# A minibinder against an AhpD family core domain

The binder covered a largely helical surface on the alkylhydroperoxidase AhpD family core domain of Mycolicibacterium gilvum, where aromatic and methionine side chains lay among charged ones. The starting design had 75 residues, and its fifth helix supplied most of the contacts. All structures and binding outcomes here were estimated by computation, and none was measured.

Target sequence: MTQTLATRSRLKIYKASPELYDAMMVLSTAAAKDVDPALGELIKIRASQMNRCAFCLDMHTRDARKIGVSEQKLDLLSAWAEAAGVFDDAERAALALTEAITELGHAGVSDDVYEDAAAVFSDRELGQVIAMAVTINAWNRINAAVRTPPPRR

Starting design: VSDVFISPEQFEAFKAFVIEVNPDAKKLSDADKEKIAKKFFKLLGPDSGKFDAKVLFAQASHGIYFDVQRVLDDQ

The predicted pose of the binder on its target:
């Protein structure tokens, strides 16, 4: 890693693989349907924290503020499990599921994590929460591979 | 895009959004911004009229960011 890493671009993958970005736009739009918008931003931010995607964090924390997600939720999101009374049951279930999907290790997605989410969400909602978590992880990995810098503001 | 209707209010909201998502969009003409808007609204279909604009546009921030870059870099 060098001090100039954040200022140097890699491949412009959106030019090299325009089909990827076209498909990702379709996937992103499809995955957002029937997900509470504020919950969706929490999912996207949490995955982006875990994957250390600065571009995605800049984008989705700004989007979350526009939708009205509180500063307290944003500040405590990386420690949501310990933030008693800040995140409701649906948010907590979705965040646990998002973490398990993001850090998909040897144990996969445990029955407890899945069943807690299934108890709170309809089949449609649960499918879309999963879709959103998978979709943001794909974006995180694209941006990590080519080191997309956050825009200057 | 022929089959997509975007109201003037929706387009003005989109123009503000696209610049906020990607500041380089200030370099785009309104015609280029309209192309990007129509692509996005076509994907939404009938849902495009149902949501607050800021909520609606946040669904596609990644794609819209890179559509701006593609248009700028095509030259």
């Amino acid at each position: 890693m060098t001090q100039t890493l954040a200022t140097r671009s890699r491949l412009k993958i959106y030019k090299a693989s325009p089909e990827l970005y076209d498909a990702m736009m379709v996937l992103s739009t499809a995955a957002a349907k029937d997900v509470d918008p504020a919950l969706g931003e929490l999912i996207k931010i949490r995955a982006s924290q875990m994957n250390r995607c600065a571009f995605c964090l800049d984008m989705h924390t700004r989007d979350a503020r526009k939708i009205g997600v509180s500063e307290q939720k944003l500040d405590l999101l990386s420690a949501w499990a310990e933030a008693a009374g800040v995140f409701d049951d649906a948010e907590r279930a979705a965040l646990a599921l998002t973490e398990a999907i993001t850090e998909l290790g040897h144990a996969g997605v445990s029955d407890d994590v899945y069943e807690d989410a299934a108890a709170v969400f309809s089949d449609r909602e649960l499918g879309q929460v999963i879709a959103m978590a998978v979709t943001i992880n794909a974006w995180n990995r694209i941006n990590a591979a080519v080191r997309t810098p956050p825009p200057r503001r | 895009v022929s089959d997509v209707f975007i109201s003037p209010e929706q387009f003005e909201a989109f123009k503000a959004f696209v610049i906020e998502v990607n500041p380089d969009a200030k370099k785009l003409s309104d015609a280029d911004k309209e192309k990007i808007a129509k692509k996005f609204f076509k994907l939404l279909g009938p849902d495009s009229g149902k949501f607050d604009a800021k909520v609606l546009f946040a669904q596609a921030s990644h794609g819209i960011y890179f559509d701006v870059q593609r248009v700028l870099d095509d030259q």

Each candidate was built on, and compared with, the best design up to that point, called the parent sequence.

## 1. V21A and K54N

With V21A and K54N, the binder's predicted engagement with the target was enhanced. In the first helix, Val21 had only grazed target Met59, Pro151 and Arg153, whereas Ala21 made a backbone hydrogen bond to Arg153. In the fifth, Asn54 lay against target Lys66 as Lys54 had, perhaps relieving repulsion between like charges. Neither substitution was tested alone, and both were carried forward.

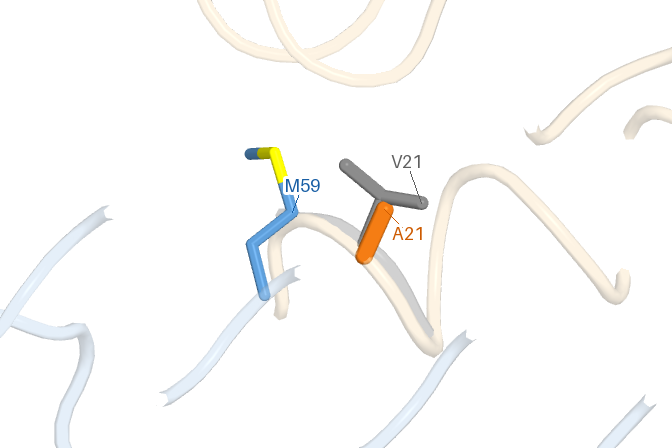
V21A beside target Met59, with the old side chain in gray, the new one in orange and target residues in blue. Each close-up shows one of several predicted models, with close polar atoms joined by dashes; the text goes by what most predictions agree on, which may be fewer bonds.

## 2. L43A and F66Q

The L43A and F66Q candidate was judged far worse in predicted binding than the parent sequence. Leu43, in the third helix, had covered target Met25, Val26 and Thr29, while alanine scarcely reached Thr29. Phe66, in the fifth, had nestled among target Tyr14, Tyr21, Phe55 and Thr148, while glutamine kept only Tyr21. Lost hydrophobic packing at either site could have been responsible.

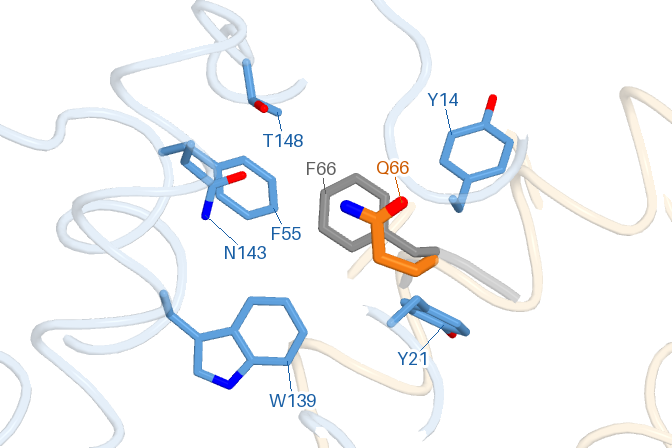
F66Q with target Tyr14, Tyr21, Phe55 and Trp139.

## 3. A21Q and H62K

Introduced together, A21Q and H62K were a large setback for predicted binding. His62, in the fifth helix, had rested against target Phe55, Met59, His60 and Trp139. A long, positive lysine may have suited that site poorly, but the candidate could not be placed reliably on the target, and Gln21 may also have contributed.

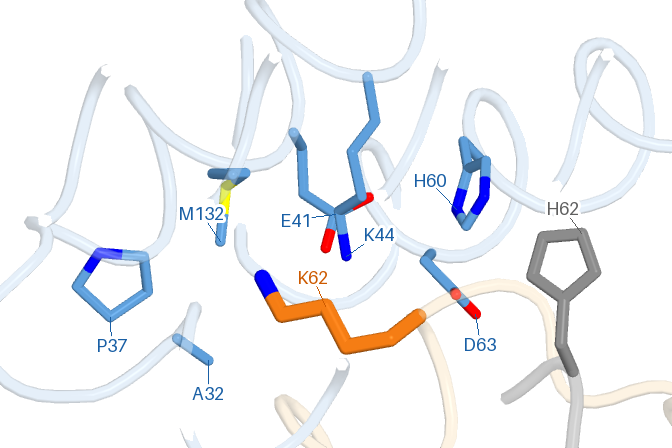
H62K laid onto the earlier design's pose, with target Glu41, Lys44, His60 and Asp63.

## 4. F66M and D73Y

In silico, F66M with D73Y lowered affinity for the target. Met66 still touched target Tyr14 and Tyr21 but lost Phe55 and Thr148, suggesting that a flexible chain filled the site less well than a ring. Near the binder's C terminus, Asp73 had formed a salt bridge with target Lys12 and a hydrogen bond with Tyr14. Tyrosine gave up both and merely brushed Tyr14.

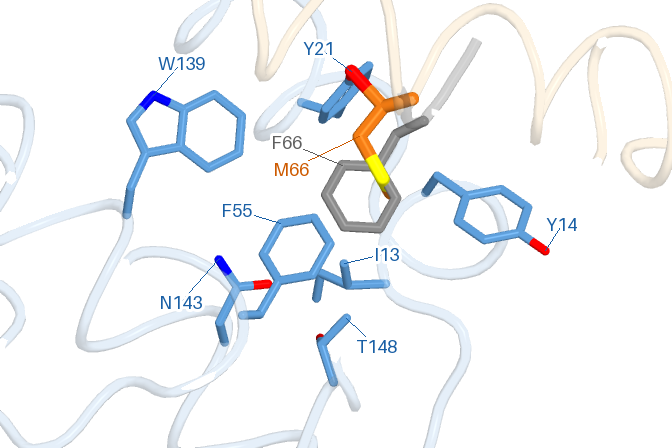
F66M among target Tyr14, Tyr21, Phe55 and Thr148.

## 5. Q69S

I read the prediction for Q69S as a loss for binding. Serine, like glutamine, touched target Tyr14 from the fifth helix, though its shorter side chain probably covered less of the ring. Contacts also shifted elsewhere, including loss of the salt bridge from binder Lys39 to target Asp22, so the cause may not have been purely local.

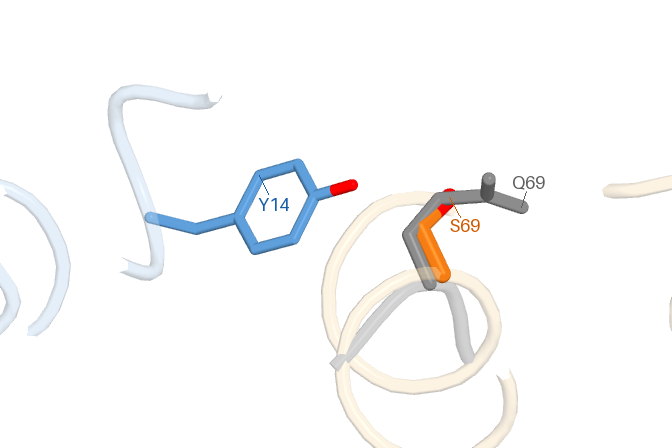
Q69S beside target Tyr14.

## 6. D47Y and F66E

Predicted affinity following D47Y and F66E turned out far lower. In the fourth helix, Tyr47 leaned on target Lys33 but could not replace the aspartate's salt bridge. Glu66 retained target Tyr14 and Tyr21, lost Phe55 and Thr148, and brought a charge into aromatic surroundings. Either substitution could have been costly.

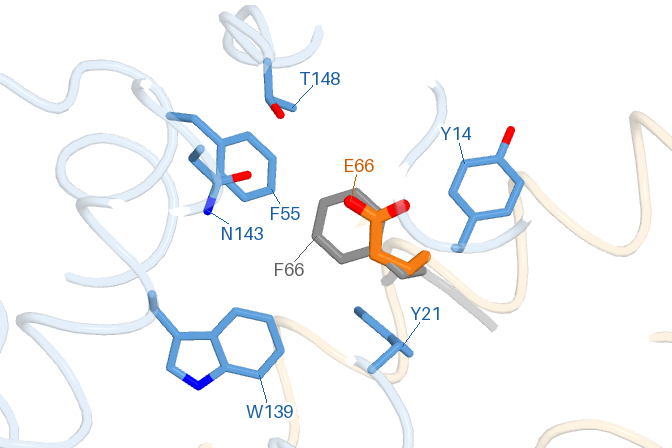
F66E with target Tyr14, Tyr21, Phe55 and Thr148.

## 7. F17E and F40V

When the binder took on F17E and F40V, its modelled engagement was roughly preserved. Phe17, in the first helix, had hardly met the target, whereas glutamate formed salt bridges with target Arg62 and Lys66. Val40 kept the phenylalanine's contact with target Met25. Binder Glu20 and Pro23 lost contacts, possibly offsetting the new bridges, and the parent sequence was retained.

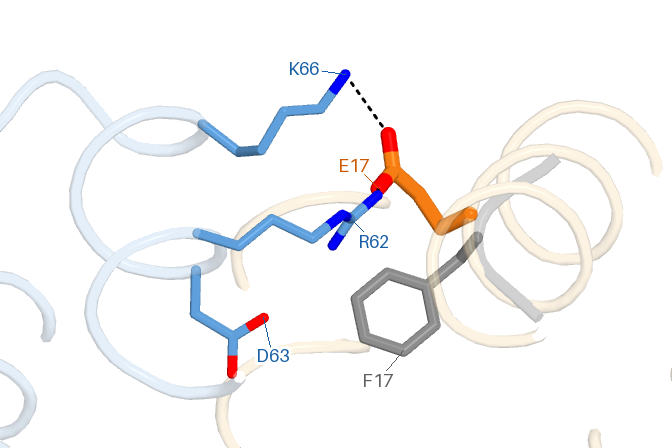
F17E near target Arg62, Asp63 and Lys66.

## 8. H62D

The H62D candidate's computed binding was judged far worse than that of the parent sequence. Aspartate kept target Met59 and Trp139 but lost Phe55 and His60. It may have been too short to reach His60, leaving its charge without a partner in a largely hydrophobic site.

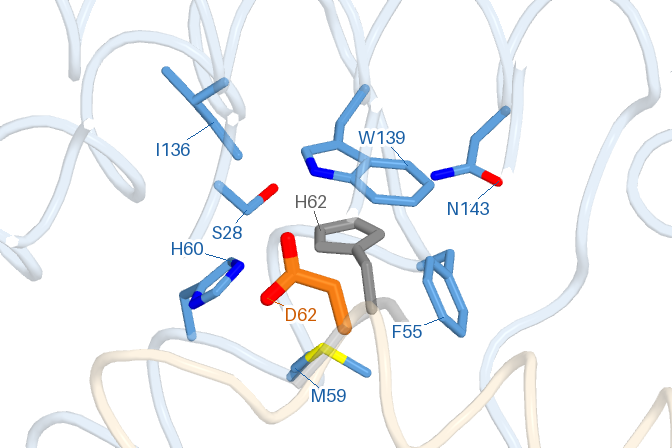
H62D with target Phe55, Met59, His60 and Trp139.

## 9. Y65L

Introduced into the fifth helix, Y65L was a setback for predicted binding. Tyrosine had spanned target Phe55, Met59 and Pro151, but leucine reached only Met59. Neighboring binder Phe66 also lost target Thr148. This patch seemed to need the ring's breadth as well as hydrophobicity.

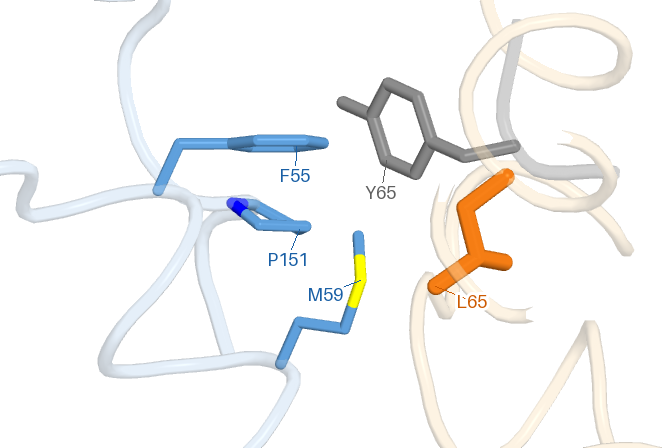
Y65L facing target Phe55, Met59 and Pro151.

## 10. Q59S

In silico, Q59S sharply lowered affinity. Gln59, in the fifth helix, had packed against target Ala32, whereas serine only skimmed Ser28 and Ala32. Binder Asp47 also lost its bridge to target Lys33, and binder Val55 lost target Ile67. The glutamine may have helped seat this region, although its modest direct contact did not fully explain so large a drop.

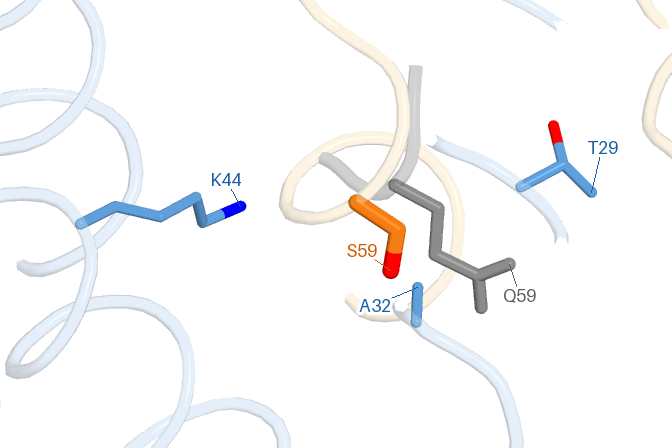
Q59S near target Thr29, Ala32 and Lys44.

## 11. A58H and A60F

As I read the prediction, A58H with A60F was a large loss for binding. His58 hydrogen-bonded to target Asp63 and touched Lys66 and Ile67, but the alanine's backbone bond to Lys44 disappeared. Phe60 met target Thr29 instead of Met25. Binder Leu43, Asn54 and Val55 lost contacts, suggesting that the added bulk displaced the fifth helix.

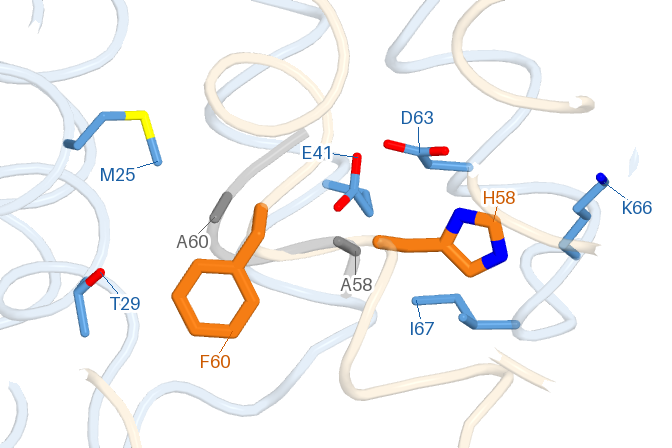
A58H and A60F with target Met25, Thr29, Asp63, Lys66 and Ile67.

## 12. I64M and R70Y

Computed affinity following I64M and R70Y, both in the fifth helix, came out lower. Ile64 had been marginal against target Met25, and methionine found no stable partner. Tyr70 lay against target Tyr14 and Lys15 but surrendered the arginine's salt bridge to Asp22 and hydrogen bond to the Pro18 backbone. Those polar losses seemed the likelier cause.

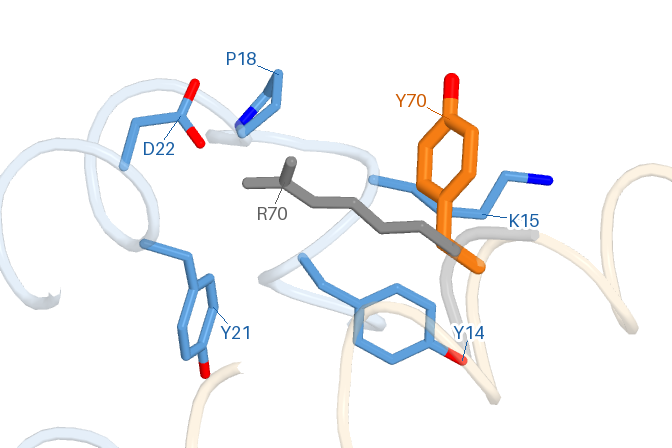
R70Y with target Tyr14, Lys15, Pro18 and Asp22.

## 13. Q69R

Once the binder took on Q69R, its predicted engagement was enhanced. Arginine kept the packing against target Tyr14 and added a hydrogen bond to it. Binder His62 and Asp73 gained contacts, while Glu20 and Pro23 lost some. Together with the serine result, this suggested that length helped at position 69. The candidate became the parent sequence.

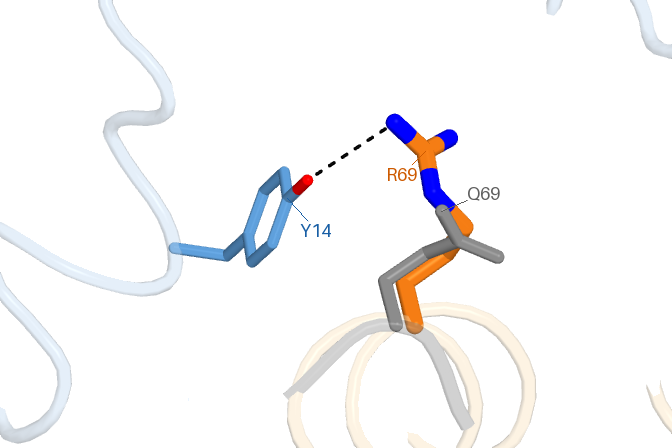
Q69R beside target Tyr14.

## 14. D47E and A60D

Against the new parent sequence, the D47E and A60D candidate was judged far worse in predicted binding. It had no dependable bound arrangement, so its contacts could not be read. Glu47 conserved the charge that had paired with target Lys33. Asp60 seemed the more disruptive substitution, placing a larger, charged group where alanine had lightly touched target Met25 and Thr29.

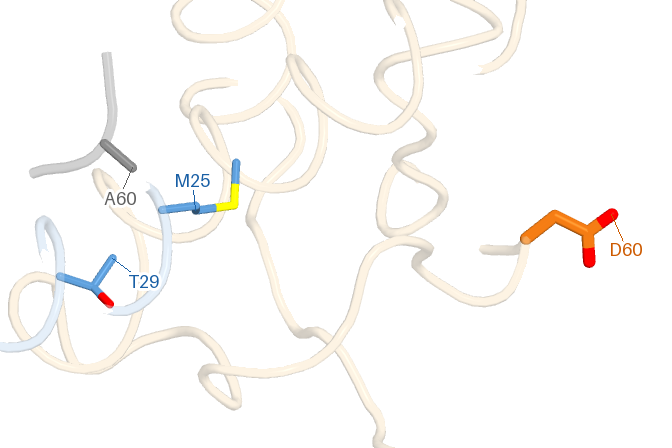
A60D laid onto the earlier design's pose, near target Met25 and Thr29.

## 15. R70I

On its own, R70I was a severe setback for predicted binding, leaving the binder's placement uncertain. Arginine had lain against target Tyr14 and paired with Asp22. Isoleucine, like tyrosine earlier, could not supply that salt bridge, which supported a role for positive charge here.

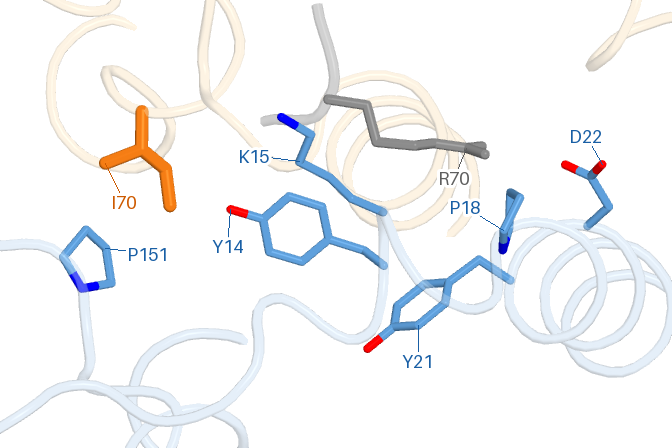
R70I laid onto the earlier design's pose, with target Tyr14, Pro18 and Asp22.

## 16. L44M and H62E

In silico, L44M with H62E raised affinity. Met44, in the third helix, touched target Thr29 as leucine had. Glu62 held target Met59, His60 and Trp139 and preserved the hydrogen bond to His60, while giving up Phe55, Cys56 and Asn143. Binder Phe66 gained target Trp139. Glutamate's extra length may have let it reach His60 where aspartate had not, although the parent sequences differed and neither substitution was isolated. Both were carried forward.

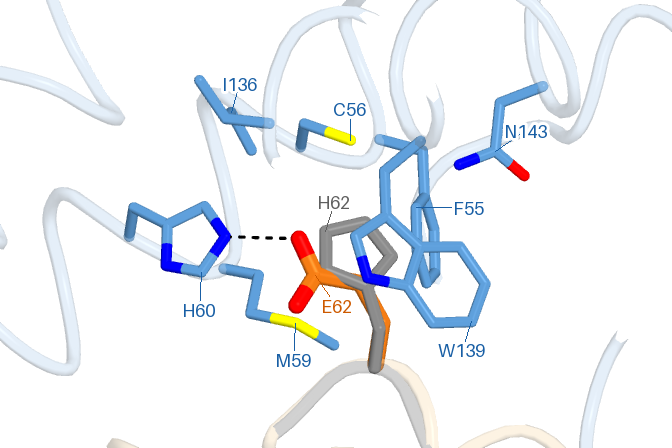
H62E with target Phe55, Met59, His60 and Trp139.

## 17. A60N

I took the prediction for A60N as a large loss for binding. No trustworthy complex emerged, even though Ala60 had made only slight contact with target Met25 and Thr29. Phenylalanine, aspartate and now asparagine had all appeared in much poorer candidates, suggesting that this position had little spare room.

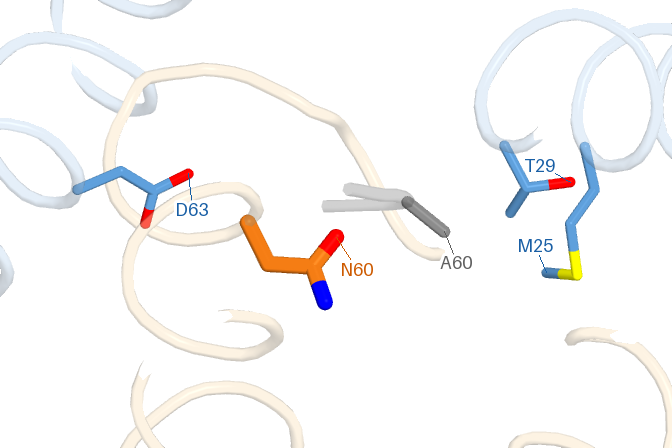
A60N laid onto the earlier design's pose, with target Met25, Thr29 and Asp63.

## The resulting design

Candidate 16 was the best overall, carrying V21A, L44M, K54N, H62E and Q69R. Its predicted binding was far better than the starting design's, and its interface was modelled with confidence.

Final sequence: VSDVFISPEQFEAFKAFVIEANPDAKKLSDADKEKIAKKFFKLMGPDSGKFDANVLFAQASEGIYFDVRRVLDDQ

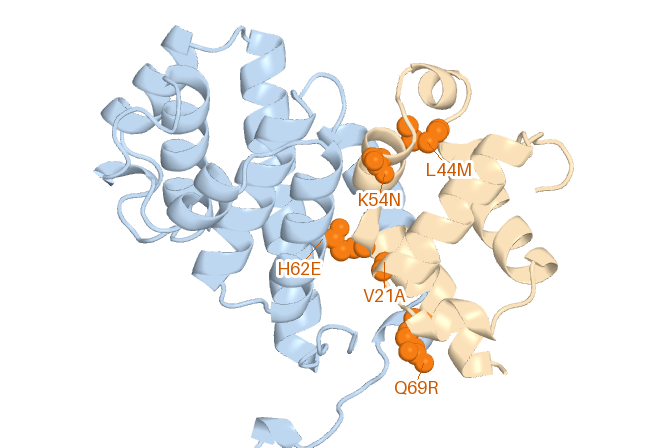
The final complex, with the target in pale blue, the binder in pale orange and side chains that differ from the start as orange spheres.

## What this target wants from a binder

The predictions favored a helix presenting aromatic rings at binder positions 65 and 66, against target Phe55, Met59, Tyr14 and Tyr21. Binder position 62 accommodated histidine or glutamate, both able to reach target His60, whereas candidates with aspartate or lysine fared badly. Long side chains were preferred to serine at binder positions 59 and 69, with glutamine against target Ala32 and arginine against Tyr14.

Around that core, the models favored binder Arg70 paired with target Asp22. On evidence from paired substitutions only, they also supported keeping binder Asp47 and Asp73 opposite target Lys33 and Lys12, and binder Leu43 over target Met25 and Val26. The things to avoid were shortening the main packing residues, trading salt bridges for hydrophobic contact, and enlarging binder Ala60 or, less certainly, Ala58.